# Design review: a minibinder against an Oscillatoriales phycobilisome protein

The target is a phycobilisome protein from Oscillatoriales.

Target sequence: MHPELLSLLETAEQRYLEPKEIELYRRHAASLNRRLQTYELLREQETNIFQAIADGLVKILPNESEQNLERCLKYWLLIVRYSATAMLINDLSYLQNRLQDWVKGFLETYETYQIDVQIYELLMQESTNHLSPDDLRLLEPVFQKAKDLIIPTETGNS

Starting binder sequence: MSKEEKQLERLKKRFARTVKKLKKNDMSEKEIIVVLKTIVVKAEDDVPLKVLKEAIKKLLELIEDFDDESAKNFKKELKEILKEEDN

Every structure and binding effect described here is a computational prediction, not a measurement.

## The binder around target Tyr25 and Tyr39

With L22I+V35L, the starting binder's predicted hold on the target loosens sharply. In the starting design, which is the first template, Leu22 on helix 1 lies against target Leu9 and Tyr25, while Val35 on helix 2 meets target Met1 and the same tyrosine. The mutant cannot be placed reliably on the target. Both substitutions keep the side chains hydrophobic, so a change of shape may be responsible, but neither can be blamed individually.

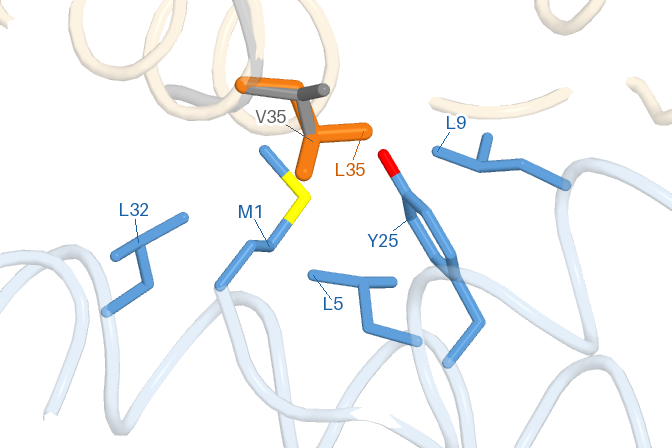
V35L is laid onto the template's pose near target Met1, Leu9 and Tyr25, with the old side chain in gray, the new one in orange and target residues in blue. Here and below, any dashes link polar atoms that lie close in one sampled model; only those that persist from model to model count as bonds in the text.

Engineered into the template, M27L greatly tightens predicted binding. Binder Met27, in the loop between helices 1 and 2, touches target Ile22 and Tyr25, whereas the leucine rests on Tyr25 alone. Added contact therefore does not explain the gain, though a branched, less flexible side chain may seat the loop more firmly against the ring. This mutant becomes the template.

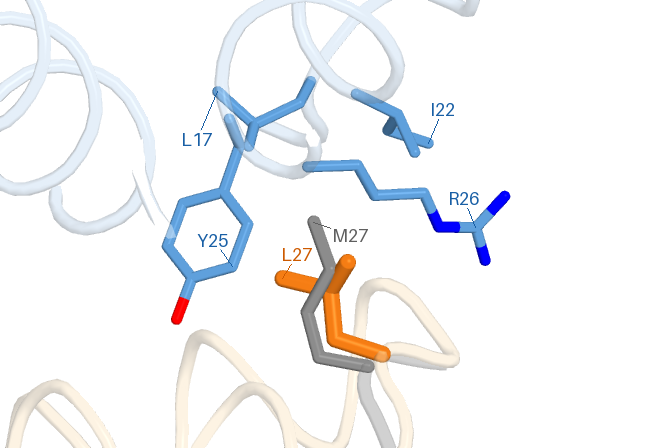
M27L is shown with target Leu17, Ile22, Tyr25 and Arg26.

If V41I were made, binding would be expected to stay about the same. Valine and isoleucine at this helix 2 position both meet target Tyr39 and Leu88, so the extra carbon finds no new partner. Nearby, binder Asp45 loses its packing against target Thr85. The template keeps Val41.

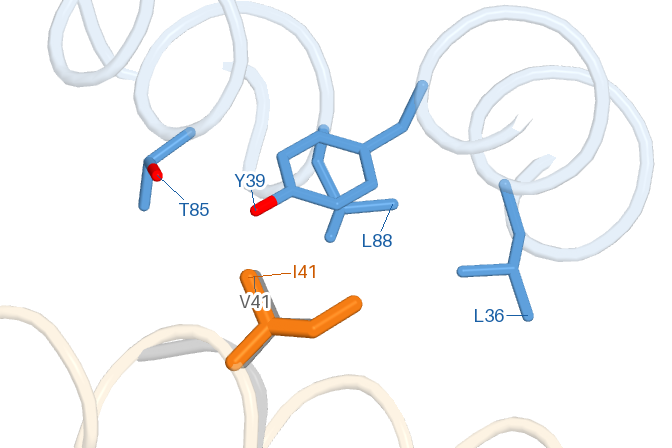
V41I is shown with target Leu36, Tyr39, Thr85 and Leu88.

For the L27E mutant, the computed verdict is strongly detrimental. Binder Leu27 lies against target Tyr25, and with glutamate there is no dependable model of the complex. A likely reason is that a carboxylate pays heavily to shed water and makes a poor partner for an aromatic surface. Leucine stays.

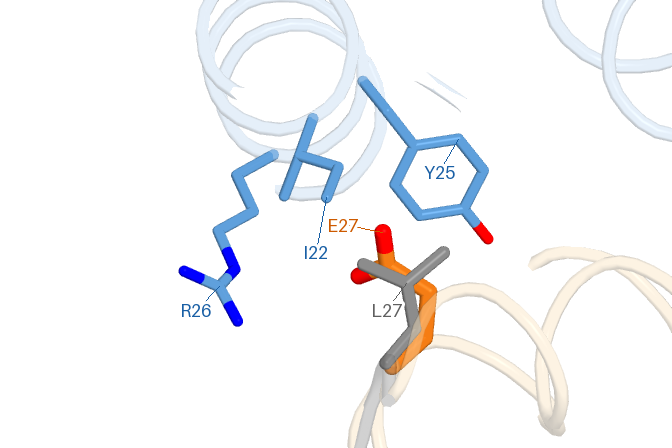
L27E is laid onto the template's pose beside target Ile22, Tyr25 and Arg26.

## The contact face of helix 2

Where K37L is made, the binder's predicted affinity falls steeply. Binder Lys37 rests against target Leu36 and forms a salt bridge with target Glu40, using both its hydrocarbon stem and its charged tip. Leucine could imitate the stem but not the tip. The mutant has no well-defined binding mode, so the importance of that charge is an inference, and the template retains lysine.

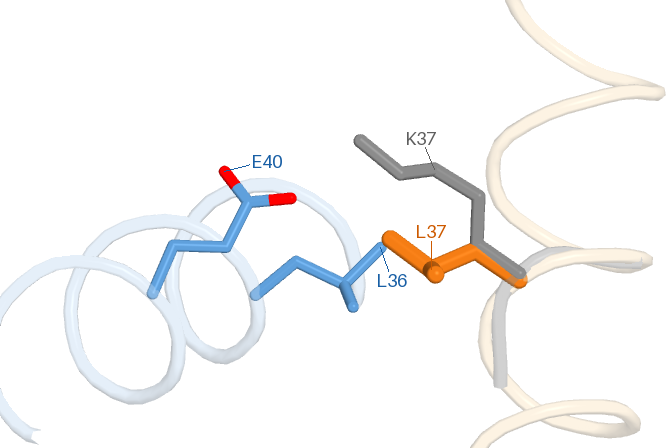
K37L is laid onto the template's pose beside target Leu36 and Glu40.

With R14K+K42G, the modelled hold on the target becomes much weaker. Binder Arg14, on helix 1, only grazes target Met1 and Leu6, while Lys42, on helix 2, lies against target Ile89 and Tyr94. Neither replacement keeps a consistent contact. Binder Asp45 also loses its packing with target Thr85, and binder Asp46 its hydrogen bond to target Tyr94. Glycine removes a side chain and tends to destabilize helices, which makes K42G the likelier cause, although the pair does not isolate it. Neither substitution is kept.

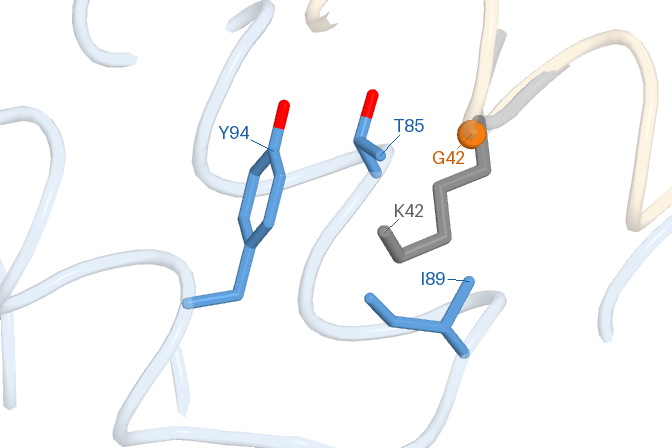
K42G is shown with target Thr85, Ile89 and Tyr94.

Introduced into the template, V34Y greatly loosens predicted binding. Binder Val34 sits against Leu32, Asn33 and Leu36 on a target helix. No trustworthy placement emerges for the mutant, perhaps because a phenol ring is too large for a spot where the helices approach closely. Val34 stays.

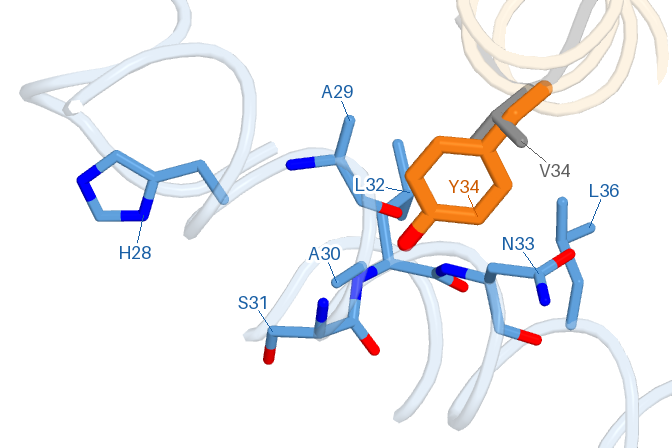
V34Y is laid onto the template's pose among target Ala29, Leu32, Asn33 and Leu36.

If L27F+T38V were made, binding would be expected to suffer severely. In the template, loop residue Leu27 meets target Tyr25, and Thr38 on helix 2 fits among target Met1, Leu32 and Leu88. One substitution adds an aromatic ring, and the other trades a hydroxyl for a methyl in hydrophobic surroundings. The mutant's position on the target is uncertain, and the old contacts do not reveal which change is costly. The pair is set aside.

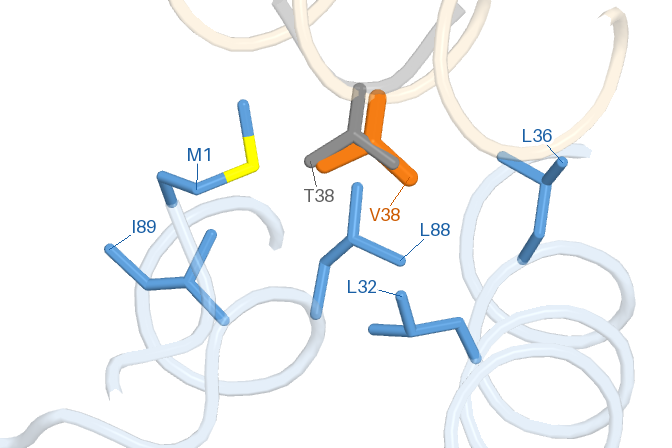
T38V is shown with target Met1, Leu32, Leu36, Leu88 and Ile89.

## Target Glu13, Tyr25 and Arg26

The E31F mutant is computed to be highly detrimental. Binder Glu31, early in helix 2, lies along target Arg26 and forms a salt bridge with it, as well as making a backbone hydrogen bond with target Tyr25. The mutant yields no reliable complex. Phenylalanine cannot complement the arginine's charge, which probably contributes, and its bulk may also interfere. Glu31 is retained.

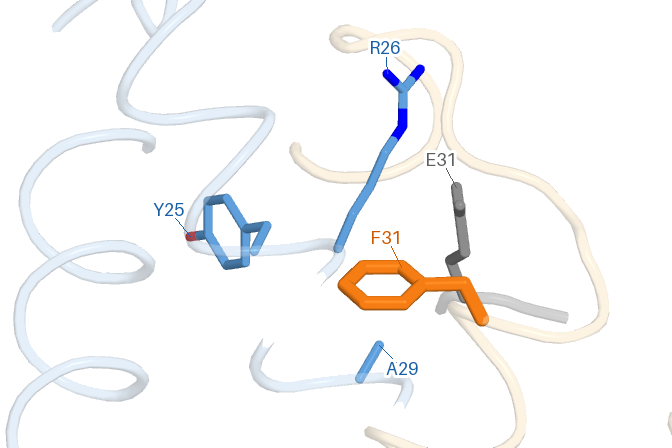
E31F is shown with target Tyr25, Arg26 and Ala29.

Where R17K is made, predicted affinity is essentially preserved. In the current template, Arg17 on helix 1 only brushes target Glu13, while the lysine forms a salt bridge with it. Ion pairs exposed to water often yield little net energy, which may be why this one brings no clear advantage. The template keeps arginine.

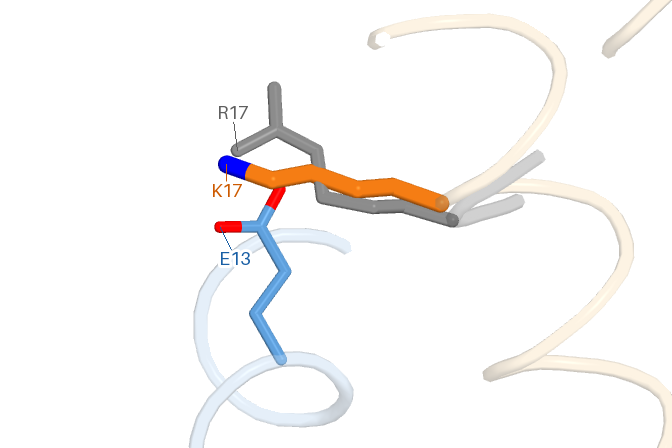
R17K is shown with target Glu13.

With L27Y, the binder's predicted hold slackens greatly. Binder Leu27 touches target Tyr25, and the tyrosine reaches both Tyr25 and Ala29, but the binder shifts on the target. Its Lys30 and Ile33 now meet target Leu36, and its Val34 reaches target Leu88. Meanwhile binder Asn25 loses its packing against target Tyr16 and Leu17, along with its hydrogen bond to the Leu17 backbone. The new contacts apparently do not repay the loss of this anchor on the target's loop, and Leu27 stays.

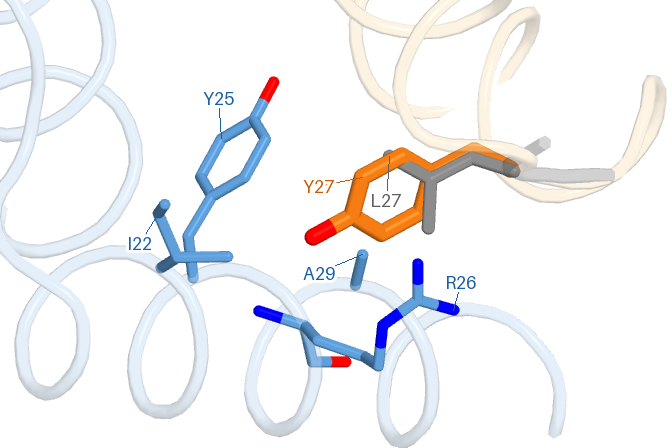
L27Y is shown with target Ile22, Tyr25, Arg26 and Ala29, with the template laid onto the mutant's pose.

Built into the template, V35R weakens modelled binding by a wide margin. Binder Val35 occupies a hydrophobic patch formed by target Met1, Leu9 and Tyr25. The arginine mutant settles into no convincing pose, plausibly because it brings a charge to a patch with no acidic partner. The template is unchanged.

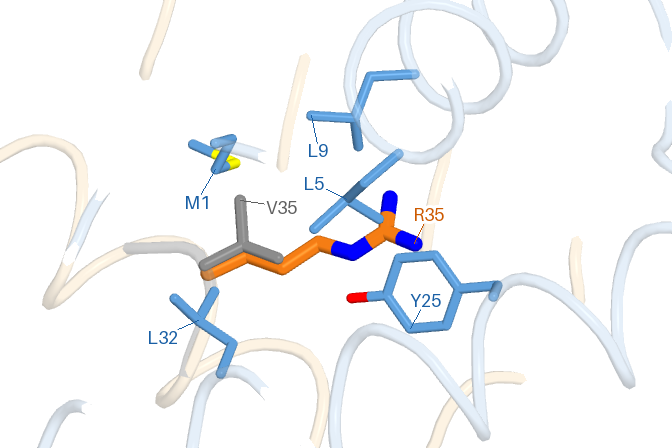
V35R is laid onto the template's pose among target Met1, Leu5, Leu9, Tyr25 and Leu32.

## Target Tyr39, target Ala12 and the binder's periphery

If D26G+V41F were made, binding would be expected to improve. Binder loop position 26 has only a glancing contact with target Arg26, whether it holds aspartate or glycine. On helix 2, Phe41 keeps the valine's contacts with target Tyr39 and Leu88 and extends to Leu36 and Glu40, while binder Lys42 gains packing against target Thr85. The ring's broader coverage is a reasonable explanation, but glycine could also help by easing the loop's turn. Both substitutions enter the template.

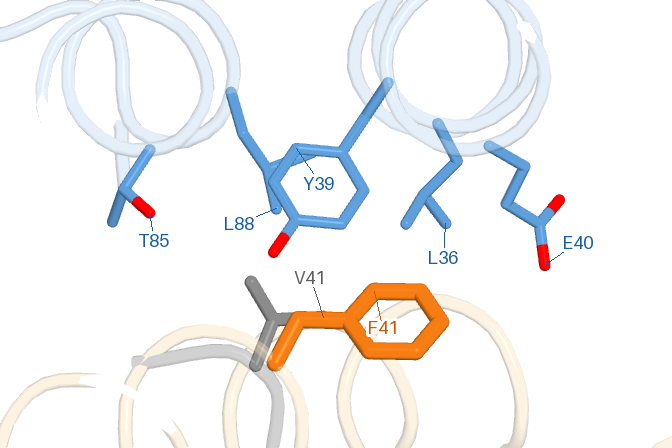
V41F is shown with target Leu36, Tyr39, Glu40, Thr85 and Leu88.

For K21A, the predicted verdict is beneficial. Alanine at this helix 1 position meets target Ala12 and Glu13 as the lysine does, and binder Lys24 gains a hydrogen bond to the backbone of target Ala12. A small, helix-favoring residue may let this stretch settle more closely. Lys21 makes no salt bridge with target Glu13 despite their proximity, so its charge may be easy to spare. Ala21 is carried forward.

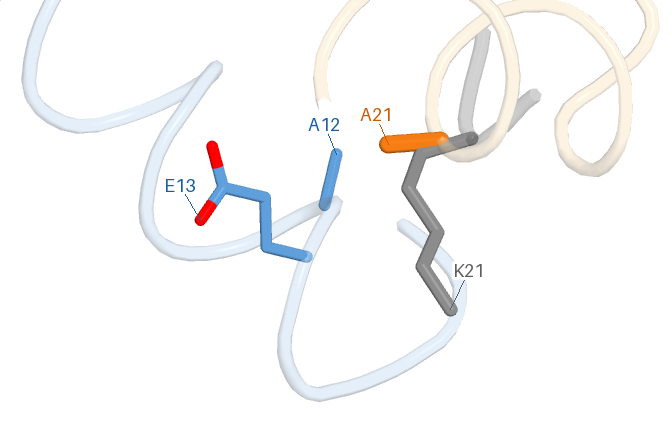
K21A is shown with target Ala12 and Glu13.

Where N73D is made, computed affinity holds about level. Binder position 73 lies on helix 4, and neither asparagine nor aspartate makes a lasting contact with the target. The added negative charge is presumably too remote to matter, and the template keeps Asn73.

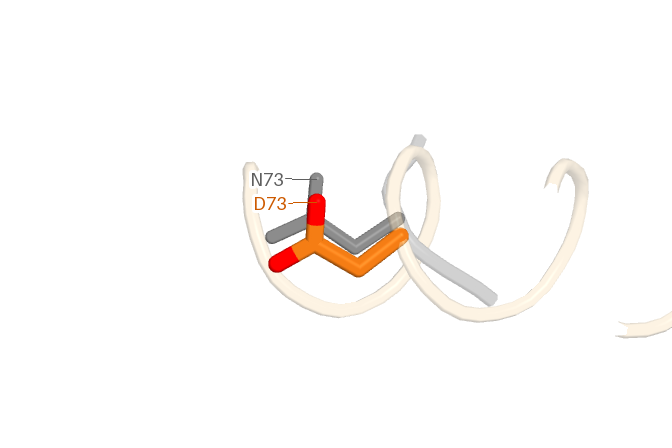
N73D is shown on the binder, with no target residue close enough to be drawn.

## The hydrophobic patches at target Tyr25 and Tyr39

With L27F, the predicted hold on the target is much the same. In the current template, Leu27 touches target Ile22, Tyr25 and Arg26, and phenylalanine adds target Leu17 without a clear benefit. A ring can therefore fit here, which casts suspicion on T38V in the earlier pair and on the hydroxyl in L27Y. Both inferences are tentative, because the template has since changed, including at neighboring position 26. Leu27 remains.

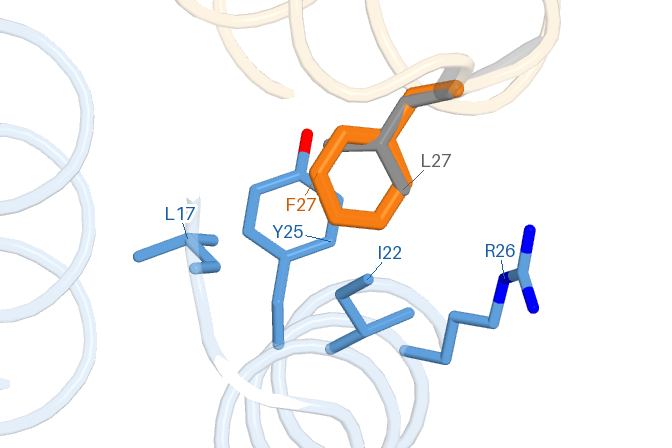
L27F is shown with target Leu17, Ile22, Tyr25 and Arg26.

Placed in the template, V35Y roughly preserves predicted binding. Binder Val35 contacts target Met1, Leu9 and Tyr25, and the tyrosine keeps the first two while exchanging Tyr25 for Leu5. Since a large side chain is tolerated, at least in this template, charge explains V35R better than bulk does, and size at position 35 is a doubtful explanation for L22I+V35L. The template keeps valine.

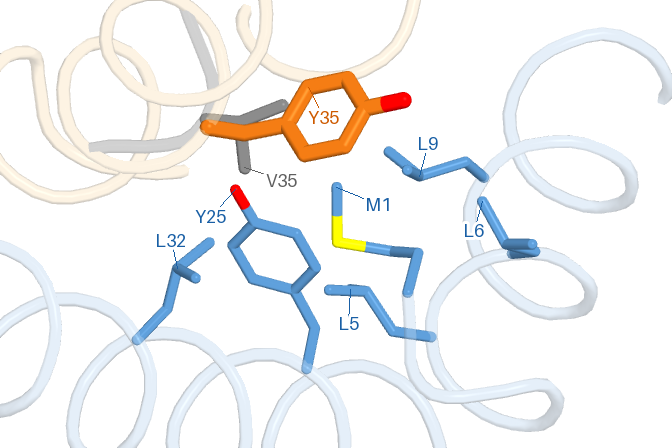
V35Y is shown with target Met1, Leu5, Leu9 and Tyr25.

If F41S were made, binding would be expected to weaken. Binder Phe41 spans target Leu36, Tyr39, Glu40 and Leu88, whereas serine reaches only Tyr39. This single substitution suggests that the ring's hydrophobic coverage contributes, although it does not settle whether D26G also helps. Phe41 is retained.

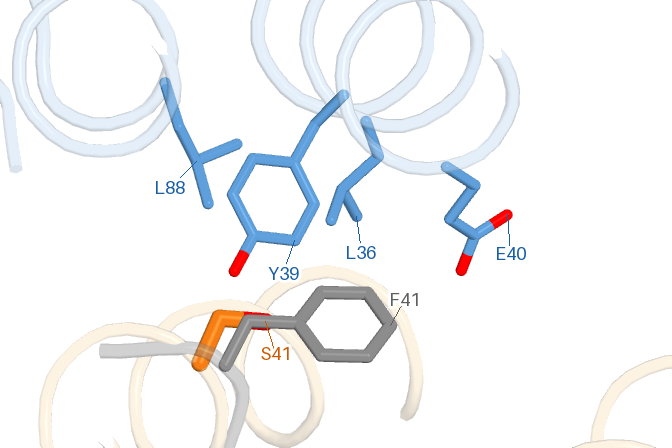
F41S is shown with target Leu36, Tyr39, Glu40 and Leu88.

## The whole interface

The best design in the series carries K21A+D26G+M27L+V41F. It is predicted to bind far better than the starting design, and its interface is modelled with confidence.

Final binder sequence: MSKEEKQLERLKKRFARTVKALKKNGLSEKEIIVVLKTIVFKAEDDVPLKVLKEAIKKLLELIEDFDDESAKNFKKELKEILKEEDN

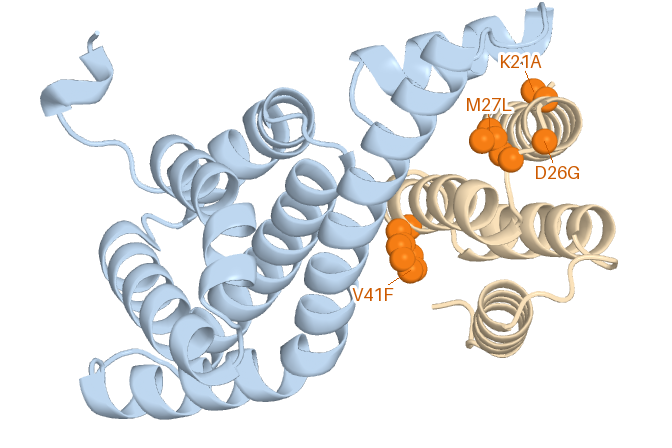
The final complex is shown with the target in pale blue, the binder in pale orange and the side chains that differ from the start as orange spheres.

The predictions favor a binder that covers two largely hydrophobic areas of the target. Around target Tyr25, binder Leu22, Leu27 and Val35 supply the packing. Leucine is much preferred to methionine at position 27, and in the final background phenylalanine at 27 or tyrosine at 35 is tolerated without gain. Across target Leu32, Leu36, Tyr39 and Leu88, the favored binder residues are a compact valine at 34, threonine at 38 and a broad aromatic ring at 41.

Around this packing, the predictions favor keeping binder Glu31 paired with target Arg26, binder Lys37 paired with target Glu40, and the long side chain of binder Lys42 against target Ile89 and Tyr94. On helix 1 they favor a small residue at 21, with Lys24 and Asn25 hydrogen bonding to the target backbone. The final model also places binder Glu44 against target Arg43, and binder Asp45 and Asp46 against target Tyr94 and Arg98, though no mutant tests these directly. Binder positions 17 and 73 accept the conservative substitutions tried.

The predictions disfavor charge in the hydrophobic patch at binder positions 27 and 35, tyrosine at 27 or 34, hydrophobic replacements for the salt bridges at 31 and 37, and a small polar residue at 41. Substitutions at 22, 38 and 42 also call for caution, although their large predicted losses come only from paired changes.